# Reading substitutions in a minibinder

The target is 2-iminobutanoate/2-iminopropanoate deaminase from Buchnera aphidicola.

Target sequence: MKNIKSSNKEIKIYGPYAPYIKSGNLLYISGQIPIDNKNKFIPKNISEQTCLSLKNIKNILNINNLCMKHIIKTTIFTTKLEQLKEINLSYSNFFKKYTNLYPTRSCVGVLNLPKNVLIEIEVIASYK

Starting binder: SASLEELLKDFARNARLTLSQKLERGEPVDLDDFEKDGLEFLSLFIESRKERGELSDEEAEEARAAARELAREVVEEYRRRRAAQ

Every structure here, and every gain, loss or lack of change in binding, is a computed estimate rather than a measurement.

## Step 1

The template, our best design so far, is initially the starting binder. In its second helix, E40 forms a salt bridge with target K55, and R52 rests against target S47. What verdict would you give E40R+R52K?

Strongly unfavourable: predicted binding falls sharply. No reliable pose emerges. Facing a lysine with arginine plausibly turns attraction into repulsion, but either substitution could be responsible.

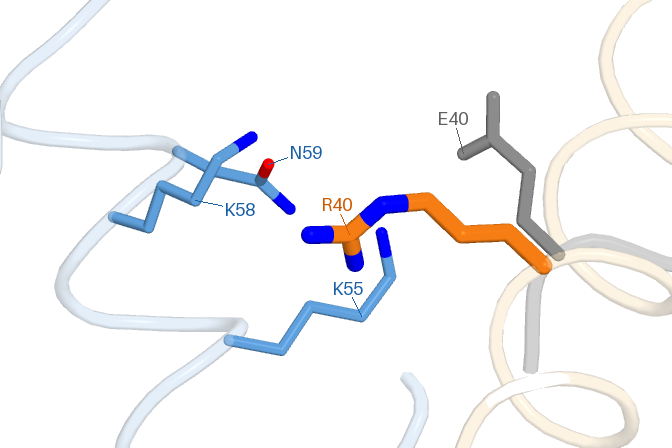
E40R overlaid on the earlier pose near target K55, K58 and N59, with the old side chain gray, the new one orange and target residues blue. In every panel, a dashed line is a polar contact in that particular model; the discussion ignores those that don't recur across predictions.

## Step 2

Binder L44, in helix 2, nestles against target C51, L52 and F94. Would you expect L44I to loosen the hold?

Yes, the modelled hold loosens. I44 touches K55 instead, and binder F45 loses target L52. Isoleucine branches closer to the backbone, which probably suits this hydrophobic patch less well.

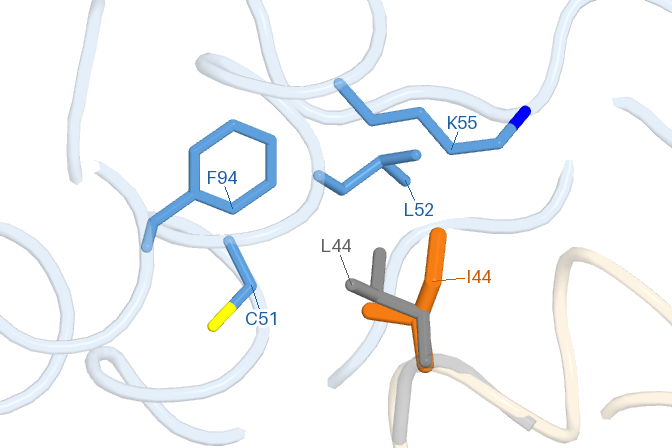
L44I beside target C51, L52, K55 and F94.

## Step 3

Suppose a colleague thinks that R52T, replacing the arginine against target S47, binds more poorly than the template. Do you agree?

The prediction sides with your colleague. The variant's placement is uncertain, so we can only infer that short, neutral threonine lacks arginine's reach or charge.

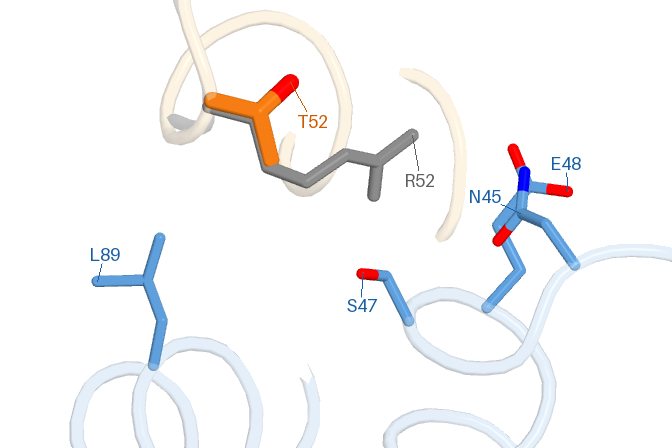
R52T with target N45, S47, E48 and L89.

## Step 4

L31, in binder helix 2, has no lasting target contact, while L44 meets target C51, L52 and F94. Is binding preserved in L31P+L44I?

No, predicted binding is reduced. P31 makes no lasting contact either, and I44 touches C51 and K55, again missing L52 and F94. Proline can disturb a helix, but L44I is unfavourable alone, so the proline's share is unclear.

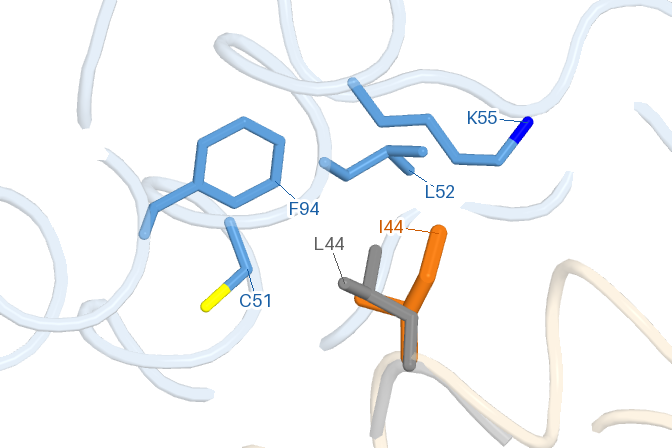
L44I among target C51, L52, K55 and F94.

## Step 5

Neither R25 in binder helix 1 nor A66 in helix 3 touches the target consistently. How would you judge R25K+A66R?

Favourable: predicted binding goes up, and this variant becomes the template. Neither new residue engages the target, so the contacts leave the gain unexplained, and we cannot credit either substitution alone.

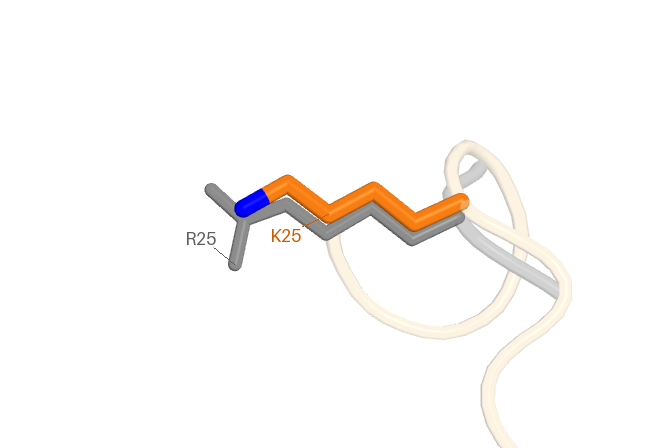
R25K, with no target residue near enough to draw.

## Step 6

Binder K25 makes no regular target contact, while D33 in helix 2 pairs with target K38. Would K25R+D33E weaken the grip?

Yes, the computed grip weakens. R25 stays off the target and E33 keeps the salt bridge. Binder E40 gains packing against target K55, and binder D37 no longer sits close to the like charge of target D36. None of this explains the loss, which could come from restoring R25, lengthening residue 33, or both.

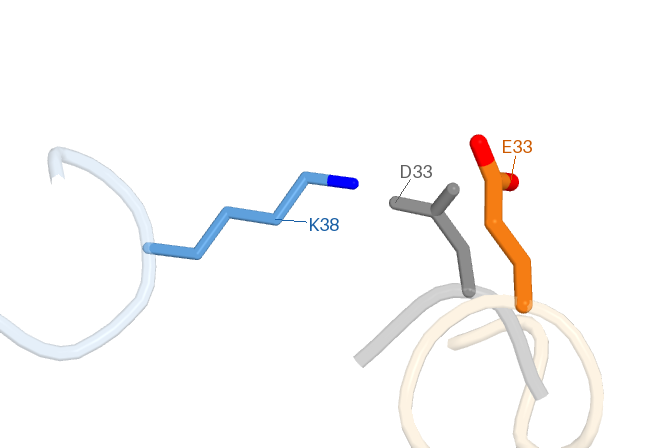
D33E beside target K38.

## Step 7

E47, in binder helix 2, only grazes target K97. Is your colleague justified in expecting poorer binding from E47R?

Yes, predicted binding is far poorer, and no dependable pose is found. Arginine would put positive charge near a lysine, so repulsion is a reasonable guess, even though the original contact is faint.

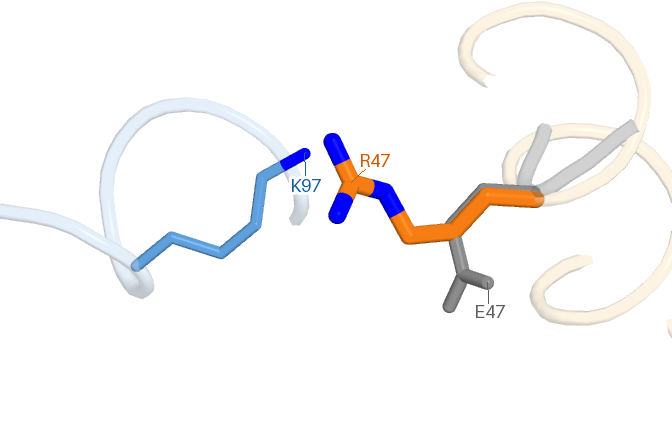
E47R near target K97.

## Step 8

Binder D33 forms a salt bridge with target K38. Does binding survive D33N?

Predicted binding is greatly reduced, and the binder cannot be placed with confidence. Asparagine is about the size of aspartate but neutral, which suggests that the negative charge matters here.

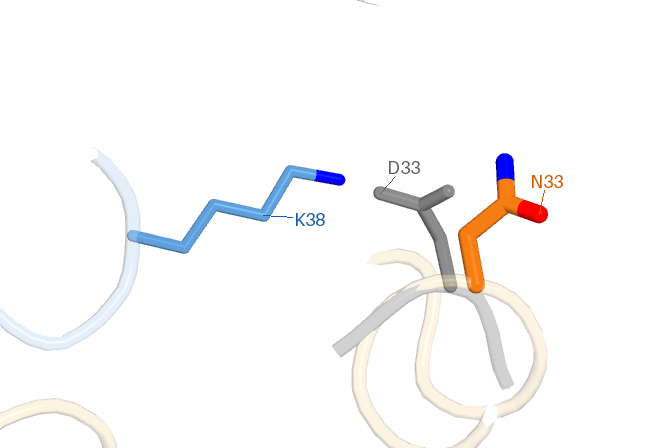
D33N beside target K38.

## Step 9

F11, in binder helix 1, lies against target N39 and F41. What is your verdict on F11Y?

Unfavourable: predicted binding goes down. Y11 leaves target F41 and only brushes N39. The binder loses D10's salt bridge to K44, T18's hydrogen bond to the N39 backbone and F34's packing on N39. In exchange, binder N14 meets N39, D37 pairs with K9, and the binder's F41 meets the target's F41. In this model, the added hydroxyl seems to be accommodated by a costly rearrangement.

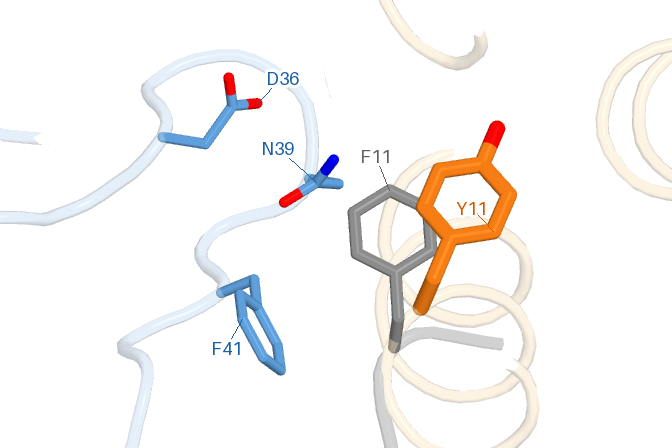
F11Y with target D36, N39 and F41.

## Step 10

Starting again from binder F11 against target N39 and F41, would you expect F11L to loosen the hold?

Yes, the modelled hold is much looser. L11 keeps target F41 but loses N39, as does binder F34, and T18's hydrogen bond disappears. A broad aromatic ring may support the fit around this target loop in a way leucine cannot.

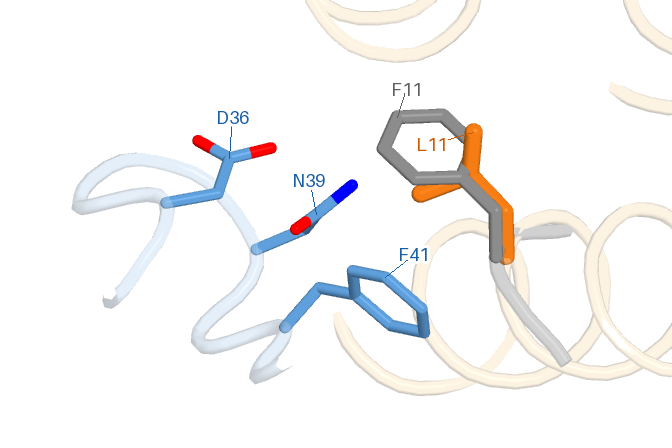
F11L with target D36, N39 and F41.

## Step 11

Binder D33 pairs with target K38, while R52 touches target S47 and, in this template, forms a salt bridge with E48. Your colleague suspects that D33K+R52S binds more poorly. What do you think?

The prediction agrees, by a wide margin, and offers no trustworthy pose. Lysine would face another lysine, and serine cannot form the bridge to E48. Both are plausible liabilities, but their effects cannot be separated.

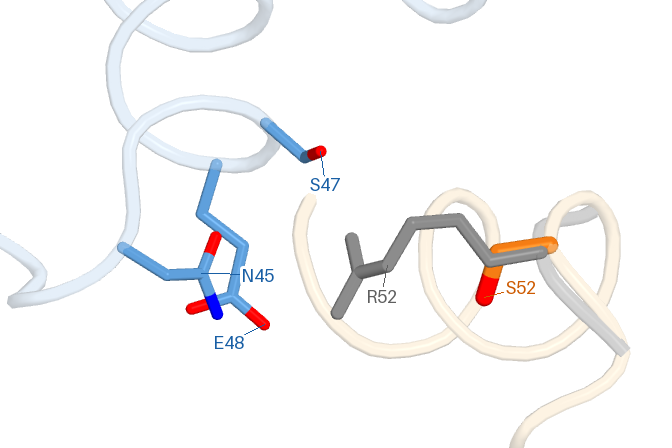
R52S overlaid on the earlier pose near target N45, S47 and E48.

## Step 12

A2, in the loop at the binder's N terminus, has no stable target contact. Is binding preserved in A2E?

Preserved and improved, in the prediction, so A2E joins the template. E2 rests against target K44. Its added reach and complementary charge probably help, although the model shows packing rather than a salt bridge.

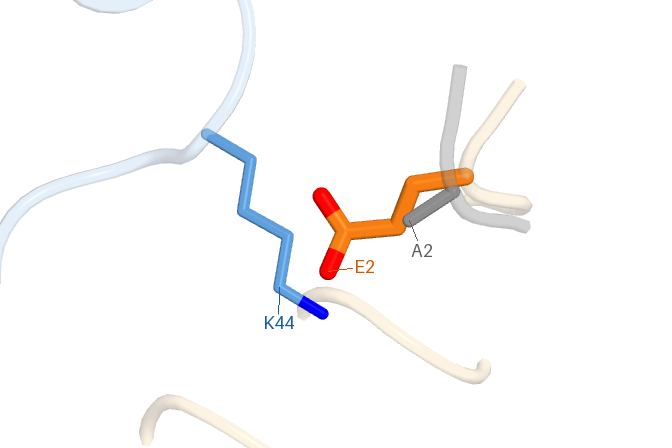
A2E beside target K44.

## Step 13

The binder's F41, in helix 2, contacts target D36, L52 and K55. How would you rate F41L?

Favourable: predicted binding rises, and F41L is carried forward. L41 keeps D36 and L52 and trades K55 for the target's F41, while binder L44 loses L52. The smaller side chain may fit better between the target's hydrophobic F41 and L52.

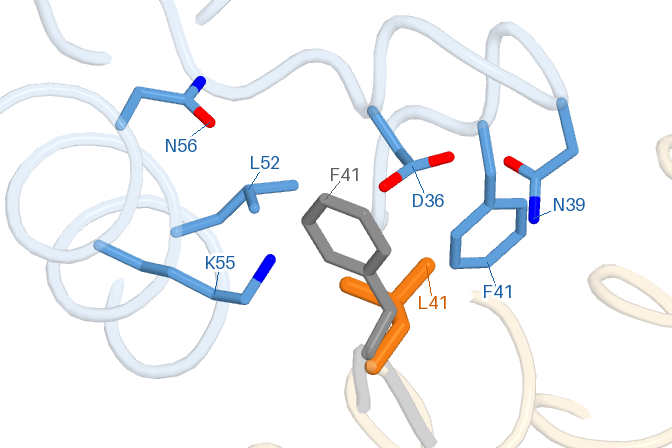
Binder F41L among target D36, N39, F41, L52, K55 and N56.

## Step 14

T18, in binder helix 1, touches target N39 and hydrogen-bonds to its backbone. Would T18F slacken the grip?

Yes, the computed grip slackens. F18 lies against K38 and N39 but has no hydroxyl for the hydrogen bond, and binder L41 shifts from target F41 to K55. Extra bulk apparently fails to repay these losses.

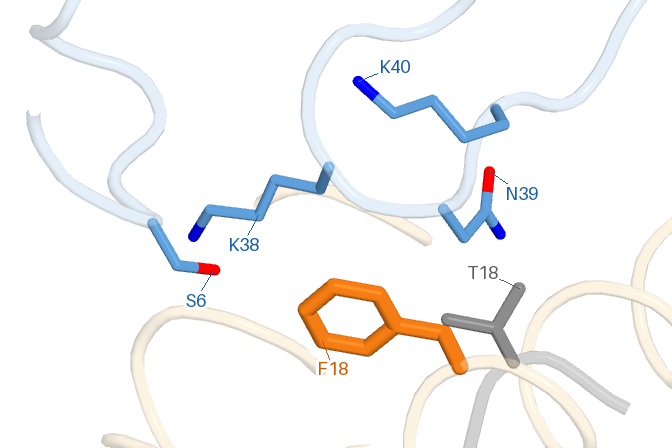
T18F with target S6, K38, N39 and K40.

## Step 15

In the current template, binder F11 packs only against target F41. Your colleague expects F11Y to bind more poorly here. Is that so?

No, predicted binding is comparable, and the template stays unchanged. Y11 keeps target F41, without the rearrangement of step 9. The template has since acquired A2E and F41L, so tolerance of the hydroxyl may depend on the surrounding design.

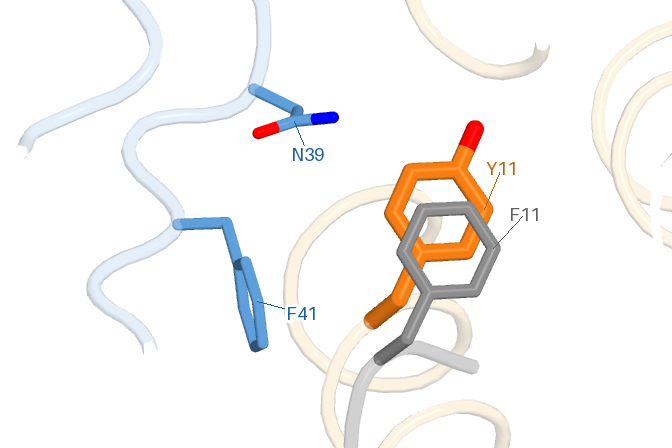
F11Y beside target N39 and F41.

## Step 16

Binder R52 now touches target S47 and L89 and pairs with E48. Is binding maintained in R52Q?

No, predicted binding drops. Q52 keeps S47 and L89 and adds a hydrogen bond to S90, but the salt bridge is gone. Together with R52T, this suggests that a neutral polar residue cannot stand in for arginine.

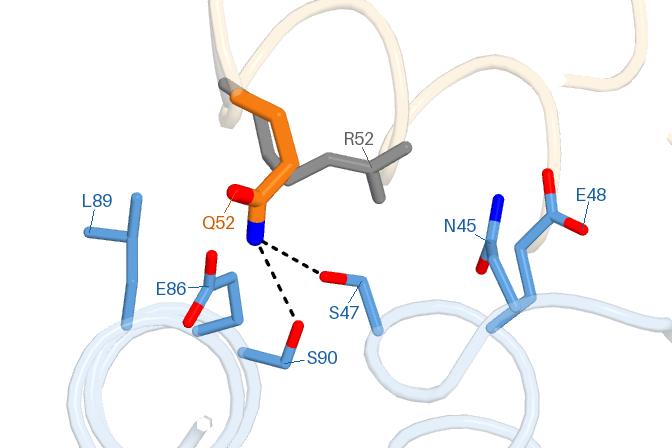
R52Q with target N45, S47, E48, E86, L89 and S90.

## Step 17

G38, in binder helix 2, makes only glancing contact with target N39. What verdict would you give G38Y?

Unfavourable: predicted binding declines. Y38 finds no lasting partner. Binder T18's hydrogen bond moves from the backbone of N39 to that of K38, binder D10 and L41 both lose target F41, and L41 picks up K55. The large ring probably nudges its neighbours out of position.

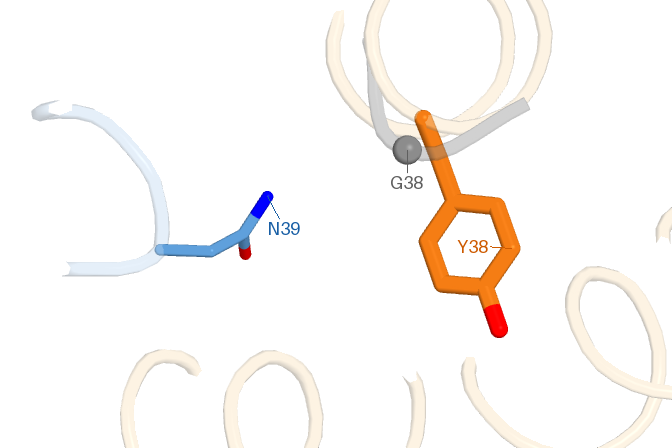
G38Y near target N39.

## What this target wants

The best design is the template from step 13, carrying A2E+R25K+F41L+A66R. It is predicted to bind far better than the starting binder, with a confidently modelled interface.

Final binder: SESLEELLKDFARNARLTLSQKLEKGEPVDLDDFEKDGLELLSLFIESRKERGELSDEEAEEARARARELAREVVEEYRRRRAAQ

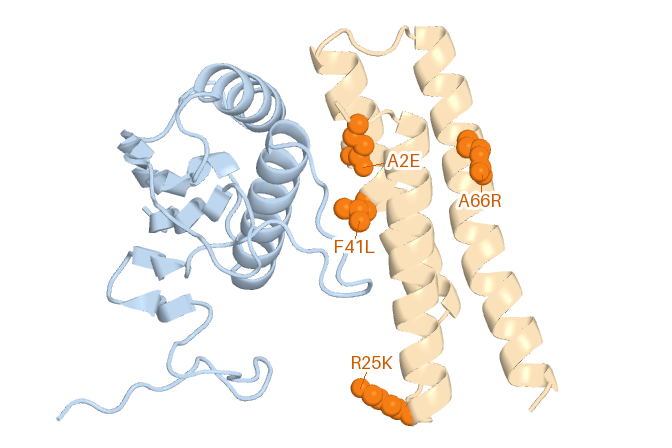
The final complex, with the target pale blue, the binder pale orange and side chains that differ from the start as orange spheres.

The predictions favour a hydrophobic centre. Binder L7, F11, L41 and F45 gather around target F41, with L41 and F45 also covering L52. Leucine does better than phenylalanine at binder position 41, and better than isoleucine at 44, beside target C51. Position 11 prefers an aromatic ring, with phenylalanine more dependable than tyrosine.

Around that centre, the predictions favour complementary charge. Acidic binder residues meet target lysines: E2 and D10 at K44, D33 at K38, and E51 at K97. Binder R49 and R52 pair with target E48. Near target N39, where binder F34 packs, the models prefer a hydrogen-bonding threonine at 18 and glycine over tyrosine at 38. K25 and R66 are favoured as a pair, for reasons the contacts do not reveal.

The predictions argue against removing the charge at binder positions 33 or 52, placing arginine at 47, and crowding the target's N39 loop with large rings at 18 or 38. Charge reversals at binder positions 33 and 40 also look risky, though each appears only alongside another substitution.